# A nanobody against a plasmid stabilization protein

A tyrosine in one of the target's loops lay at the heart of the site, offering a ring to pack against and a hydroxyl for hydrogen bonding. The target was a plasmid stabilization protein from Candidatus Gottesmanbacteria, possibly a single domain of it, and the binder was a 120-residue nanobody. All structures and binding effects described here came from computation, not from measurement.

Target sequence: MKQIVFSTSFRKAYRERIVLHPHLVKLFRKKFKIFKSKDQVELYIHALGGRMTGQSAFFLDYDLRLVFKETKNSYIFIDIGTHPQVYQ

Starting nanobody: QVQLQESGGGLVQAGGSLRLSCAASGSISNIFLVGWYRQAPGKEREQVAGILKDGITGYADSVKGRFTISRDNDTVYLQMNSLKPEDTAVYYCAARQPSLRRRFGSTQYWGQGTQVTVSS

Here is the predicted structure of the unmutated complex.
């Protein structure tokens, strides 16, 4: 399993959008556990296009997404939030 | 409020194919995710595939390259190719809508299931 790095932008987004909502903290922890596991079907991981080319996203629930980038040695978590917040 | 009807299960020899269908009816306009799950005897139910409203799909590693999920209007299909005895299970369709009670939550509805049996 590649190393997972929480970027400065991810930590800021998490603090501003997720931390104050216990339901969302629980949801992130569940999905993060799945991301680290072998079978990731629940995440709907997909590559992004346009100005976000080279990045990927996975699904948390209805309107919530996590954006990350894969490098040779790591996954870099970039952003977390609603669809409009992360795909602008 | 949502009713799901699976069809297309049956008995098939290993290496064969089946196509499962899941027809949704009722208050279905807000469905944003449909998934296929399976449960073999003595095992926990597991998700094998899913499709989001915008068309993004996901697959379990055990079925990648063999199973394809697709949607046509209110019906979601699971095309199952190169079937193996370990694919034997009851297959369930499930649909999710946004929760009215919880921000960023969802409610999931289940069908009754359809049996798939793969003989060697």
């Amino acid at each position: 399993m590649k190393q997972i790095v929480f970027s400065t932008s991810f930590r800021k987004a998490y603090r501003e959008r997720i931390v104050l909502h216990p339901h969302l903290v629980k949801l992130f922890r569940k999905k993060f556990k799945i991301f680290k596991s072998k079978d990731q079907v629940e995440l709907y991981i997909h590559a992004l296009g346009g100005r976000m080319t080279g990045q990927s996203a996975f699904f948390l629930d209805y309107d919530l997404r996590l954006v990350f980038k894969e490098t040779k040695n790591s996954y870099i978590f970039i952003d977390i939030g609603t669809h409009p917040q992360v795909y602008q | 409020q949502v009713q799901l009807q699976e069809s297309g299960g049956g008995l098939v020899q290993a290496g064969g194919s089946l196509r499962l269908s899941c027809a949704a009816s009722g208050s279905i306009s807000n469905i944003f995710l449909v998934g296929w799950y399976r449960q073999a005897p003595g095992k926990e139910r597991e998700q094998v595939a899913g499709i989001l409203k915008d068309g993004i799909t996901g697959y379990a590693d055990s079925v990648k390259g063999r199973f394809t999920i697709s949607r046509d209007n209110d019906t979601v299909y699971l095309q199952m190719n190169s079937l193996k005895p370990e694919d034997t299970a009851v297959y369930y369709c499930a649909a999710r809508q946004p929760s009215l009670r919880r921000r960023f939550g969802s409610t999931q509805y289940w069908g009754q299931g359809t049996q798939v049996t793969v003989s060697s």

Numbering runs sequentially along each chain, without an antibody scheme. Every edit was made to the nanobody, on the current lead, which at first was the starting design.

## Trial 1: G50L

G50L placed a branched hydrocarbon in CDR2, where Gly50 had only grazed the target's Tyr44. It was a large loss for predicted binding. No reliable pose emerged, possibly because leucine needed more room than glycine had left.

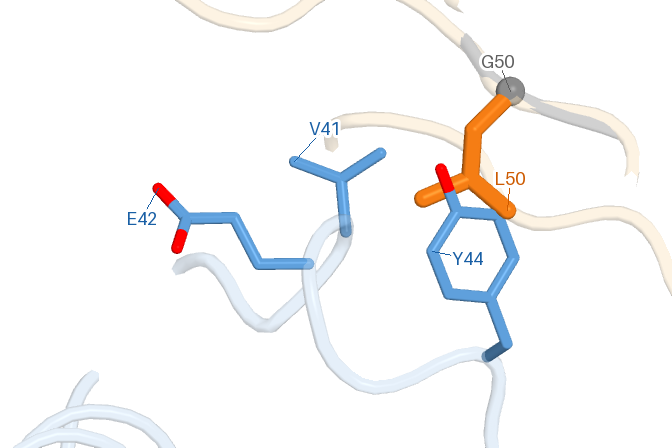
G50L laid onto the earlier pose near target Val41, Glu42 and Tyr44, with the old side chain gray, the new orange and target residues blue. In every panel, a dashed line is a polar contact in that particular model; the discussion ignores those that don't recur across predictions.

## Trial 2: G50D

G50D put a short acid at the same position beside target Tyr44. Predicted affinity turned out far lower, and the binder's placement was uncertain. Burying a carboxylate near the target's Glu42 could have added an electrostatic cost to crowding.

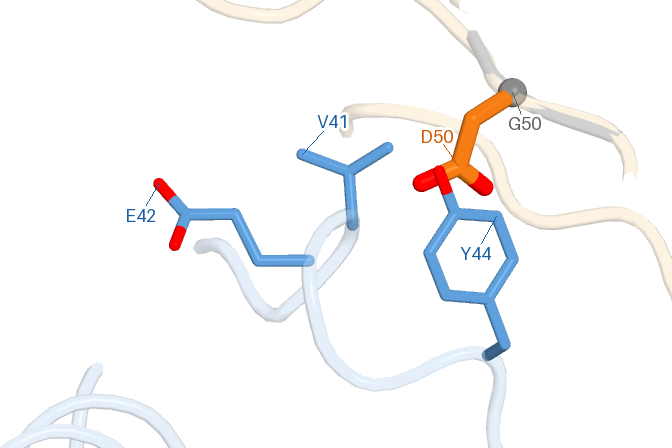
G50D laid onto the earlier pose near target Val41, Glu42 and Tyr44.

## Trial 3: F104Y

F104Y added a hydroxyl to a CDR3 ring that rested against target Leu24, Asp63, Leu64 and Thr82. The variant came out at about parity in predicted affinity and was not kept. Tyrosine held only Leu24 and Thr82, while binder Arg96 gained a salt bridge to target Asp61, perhaps offsetting the lost packing.

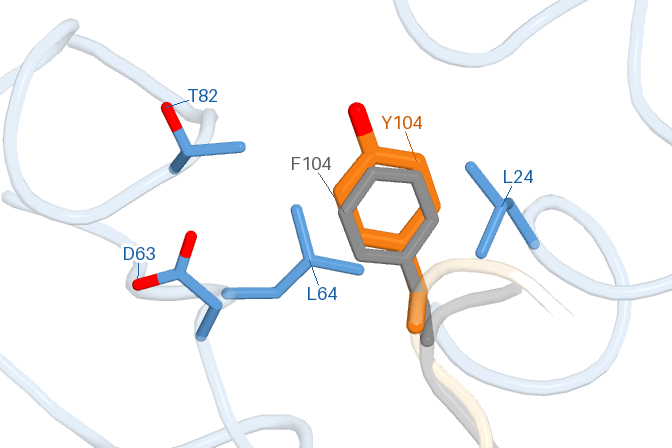
F104Y with target Leu24, Asp63, Leu64 and Thr82.

## Trial 4: G50E

G50E introduced a longer acid where glycine brushed target Tyr44. Modelled binding weakened sharply relative to the current lead, with no dependable pose. Since a hydrocarbon and two acids had fared alike, lack of space was the simplest shared explanation.

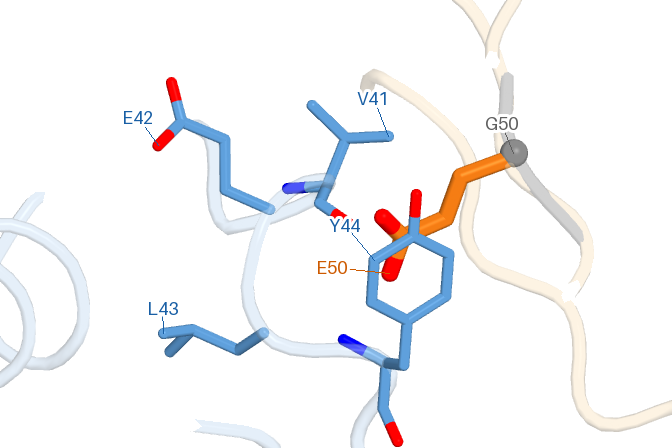
G50E laid onto the earlier pose near target Val41, Glu42, Leu43 and Tyr44.

## Trial 5: L52M

L52M replaced a CDR2 leucine that lay against target Tyr44 and Phe59. It was a gain for predicted binding and became the current lead. Methionine kept both partners, and the salt bridge from binder Arg96 to target Asp61 appeared. The flexible, unbranched chain may have fitted the two rings more comfortably.

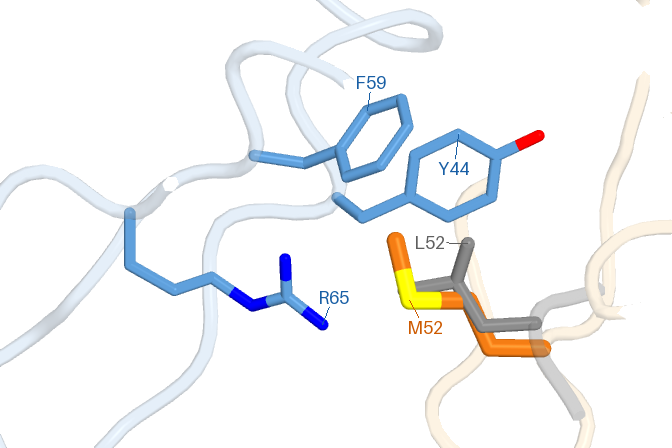
L52M with target Tyr44, Phe59 and Arg65.

## Trial 6: F32G and P98L

F32G removed a CDR1 ring touching target Phe59 and Tyr62, while P98L replaced a CDR3 proline that also met Tyr62. Computed affinity turned out much lower, and no trustworthy pose remained. Losing aromatic packing or loosening CDR3 could each have been responsible.

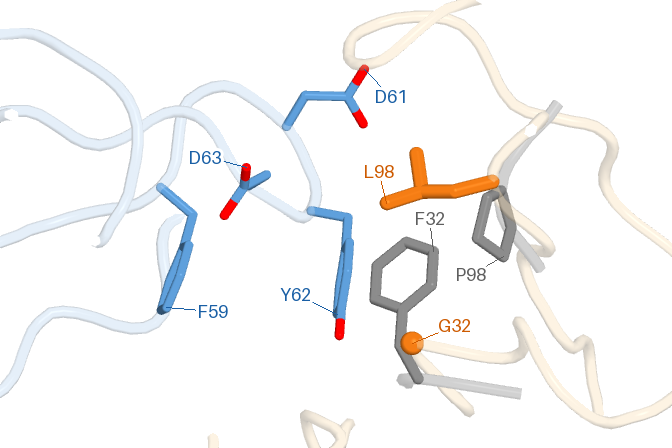
F32G and P98L with target Phe59, Asp61, Tyr62 and Asp63.

## Trial 7: G58A

G58A added a methyl group in CDR2, where glycine scarcely reached target Val41 and Tyr44. The variant gained predicted affinity and was carried forward. Alanine packed against both residues, suggesting that it filled a small nonpolar gap.

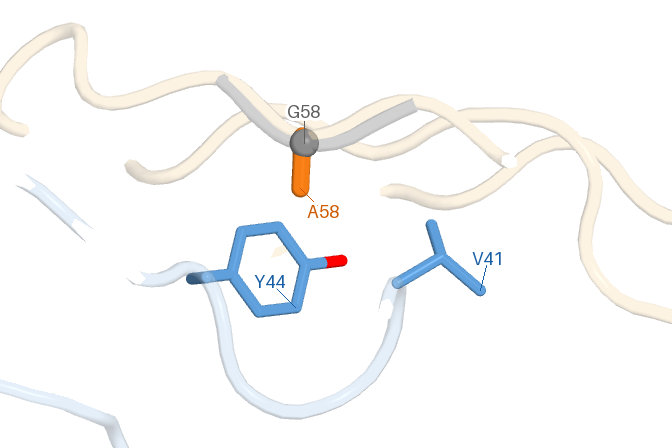
G58A with target Val41 and Tyr44.

## Trial 8: F32Y

F32Y added a hydroxyl to the CDR1 ring that contacted target Phe59 and Tyr62. Modelled binding weakened relative to the current lead. Tyrosine kept Tyr62 but left Phe59. It and the backbone of binder Gly105 hydrogen-bonded to target Asp61, which lost its salt bridge with binder Arg96. The new bonds apparently did not repay the cost of desolvating and accommodating a hydroxyl.

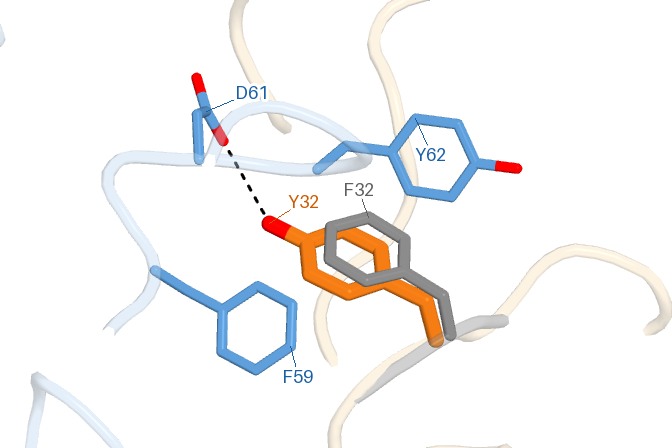
F32Y with target Phe59, Asp61 and Tyr62.

## Trial 9: I51P and P98I

I51P changed a CDR2 residue at the fringe of target Tyr44, and P98I changed the proline against target Tyr62. Together they were a large loss for predicted binding, leaving the pose unresolved. Adding or removing proline can reshape a backbone, so neither edit could be singled out.

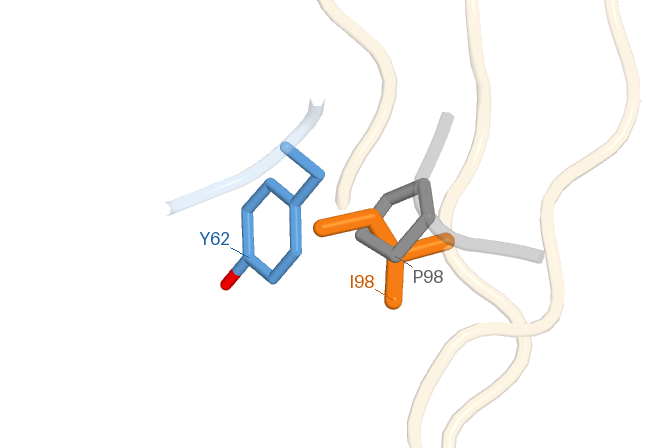
P98I laid onto the earlier pose near target Tyr62.

## Trial 10: G50N and R96Q

G50N put an amide at the glycine beside target Tyr44, and R96Q removed the CDR3 charge paired with target Asp61. Predicted affinity turned out far lower, without a credible pose. Judging by the earlier Gly50 variants, crowding alone might have sufficed, so the salt bridge's value stayed unclear.

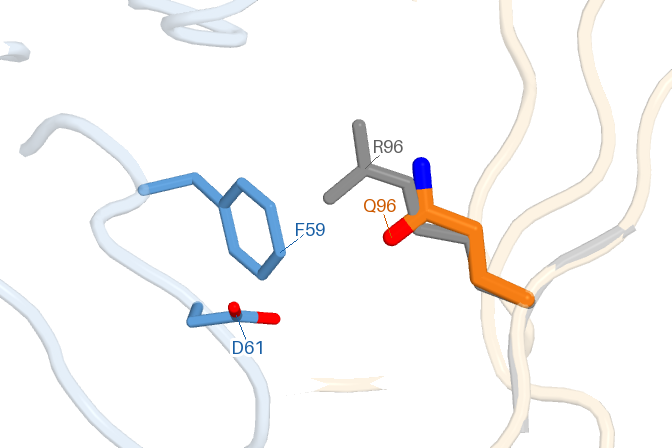
R96Q laid onto the earlier pose near target Phe59 and Asp61.

## Trial 11: I56F

I56F enlarged a CDR2 side chain that packed against target Tyr44 and His46. The variant lost a great deal of predicted affinity. Phenylalanine retained only His46, suggesting that a flat, rigid ring could not fit against Tyr44 as the branched chain had.

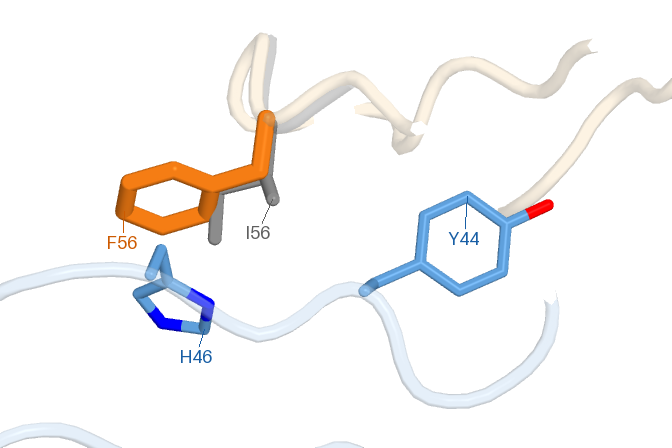
I56F with target Tyr44 and His46.

## Trial 12: L33Q and G105L

L33Q made a polar residue of the CDR1 leucine touching target Tyr44 and Phe59. G105L enlarged a CDR3 glycine that skimmed target Asp61 and Tyr62. Modelled binding improved, and the pair entered the current lead.

Gln33 kept Tyr44, and Leu105 reached the target's helical His23. Binder Phe104 gained a backbone-to-backbone hydrogen bond with target Tyr62, and the backbone of binder Ser106 bonded to target Asp61. Target Phe59 exchanged binder residues 32 and 33 for Ile56, and the binder's Arg96 salt bridge disappeared. CDR3 may have seated more snugly, but neither edit was tested alone.

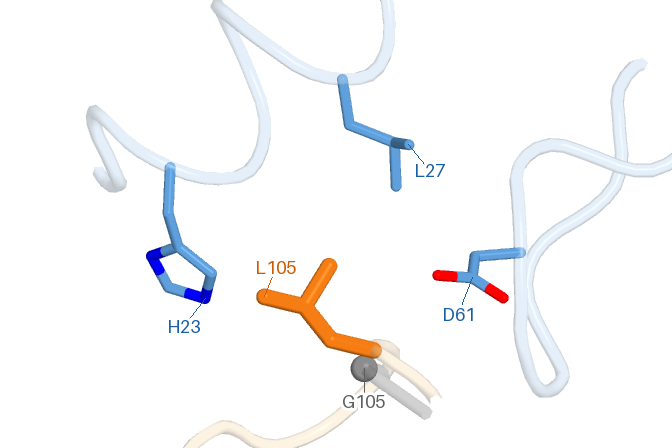
G105L with target His23, Leu27 and Asp61.

## Trial 13: K53R

K53R exchanged basic residues at a CDR2 position with no lasting target contact. It was essentially neutral for predicted binding and was not adopted. Arginine found no steady partner either, as expected of a position outside the interface.

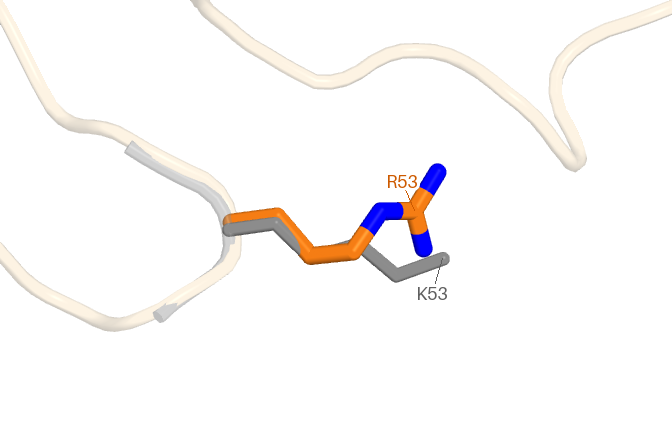
K53R, with no target residue near enough to be drawn.

## Trial 14: F104Y

F104Y was tried again, with the ring still against target Leu24, Asp63, Leu64 and Thr82 and its backbone now bonded to target Tyr62. Computed affinity turned out lower. Tyrosine lost Asp63 and the backbone bond, and binder Arg102 left target His23, although binder Leu105 picked up target Asp61. A hydroxyl tolerated in trial 3 seemingly disturbed the loop's new arrangement.

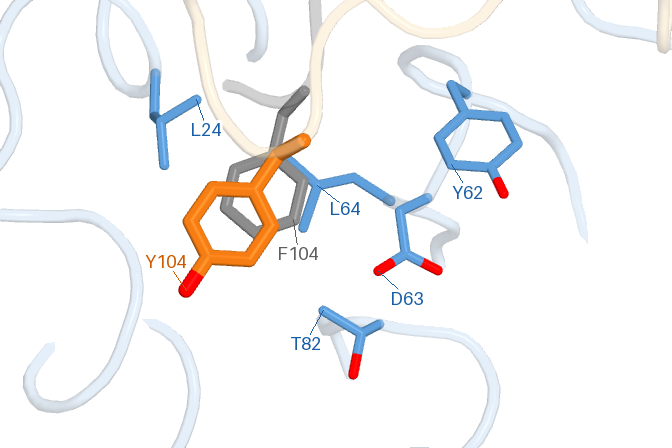
F104Y with target Leu24, Tyr62, Asp63, Leu64 and Thr82.

## Trial 15: R96N and F104M

R96N shortened an arginine now only marginally touching target Asp61, and F104M replaced the ring at the target's Leu24 patch. The variant showed a large loss in predicted affinity. Asn96 had no stable contact, while Met104 kept target Leu24, Leu64 and Thr82 but lost Asp63 and the Tyr62 backbone bond. Binder Arg102 left target His23, and binder Gln33 gained a hydrogen bond to target Tyr44. Losing the ring was a plausible cause, though R96N may have contributed.

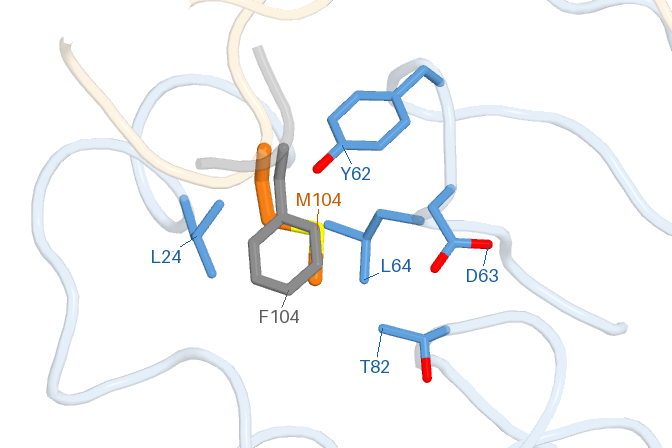
F104M with target Leu24, Tyr62, Asp63, Leu64 and Thr82.

## Trial 16: F32Y and F104V

F32Y altered the ring resting on target Tyr62, and F104V shrank the one against target Leu24 and its neighbors. Modelled binding weakened relative to the current lead. Tyr32 stayed against Tyr62 and hydrogen-bonded to its backbone and to target Asp61, but Val104, probably too short, made no sustained contact. Binder Arg103 replaced Arg102 and Leu105 at target His23, and binder Ser106 lost its backbone bond to Asp61. The contacts did not explain why this loss was milder than in trial 15.

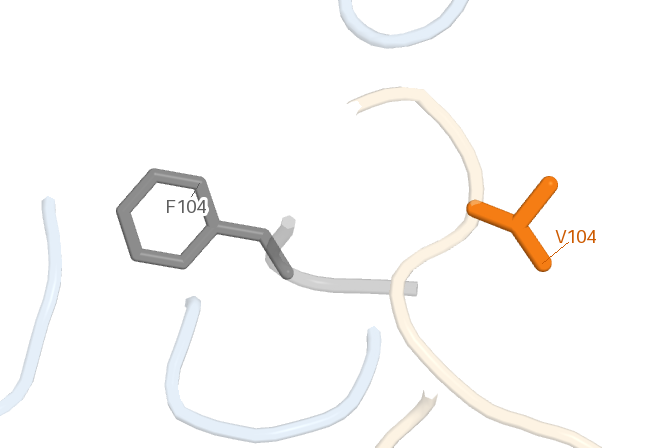
F104V with the old binder laid onto the new pose, and no target residue near enough to be drawn.

## The resulting design

The best design came from trial 12 and carried L33Q, L52M, G58A and G105L. Its predicted binding was far better than the start's, and its interface was modelled with confidence.

Final nanobody: QVQLQESGGGLVQAGGSLRLSCAASGSISNIFQVGWYRQAPGKEREQVAGIMKDGITAYADSVKGRFTISRDNDTVYLQMNSLKPEDTAVYYCAARQPSLRRRFLSTQYWGQGTQVTVSS

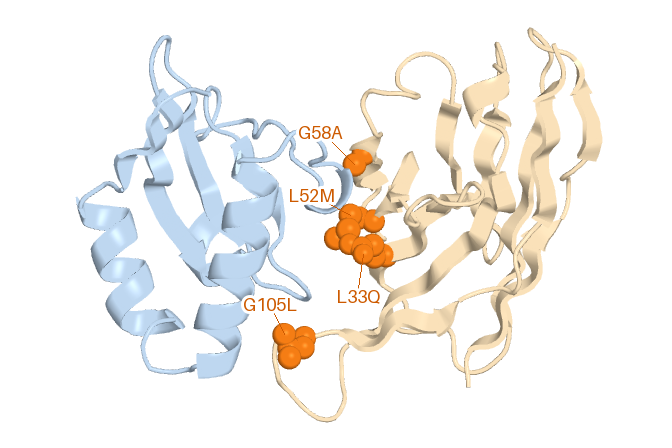
The final complex, with the target pale blue, the binder pale orange and side chains that differ from the start as orange spheres.

## What the target wants from a binder

Around target Val41, Tyr44, His46 and Phe59, the predictions favored closely sized nonpolar side chains on the binder: methionine at 52, isoleucine at 56 and alanine at 58. The binder's framework Gln47 supplied a hydrogen bond to Tyr44, and Gln33 packed against it.

On the other side, they favored binder Phe104 against target Leu24, Asp63, Leu64 and Thr82, with its backbone bonded to target Tyr62. Binder Phe32 and Pro98 covered Tyr62, Ser106 hydrogen-bonded to target Asp61, and Arg102 and Leu105 met target His23. Leu105 and Gln33 were supported only as a pair.

The predictions argued against enlarging binder Gly50, placing phenylalanine at 56, or adding hydroxyls to the rings at 32 and 104. Replacing Pro98 or shrinking Phe104 also looked risky, though both were tested only alongside other edits. Overall, they favored a close fit and preserved backbone bonds over extra polar side-chain contacts.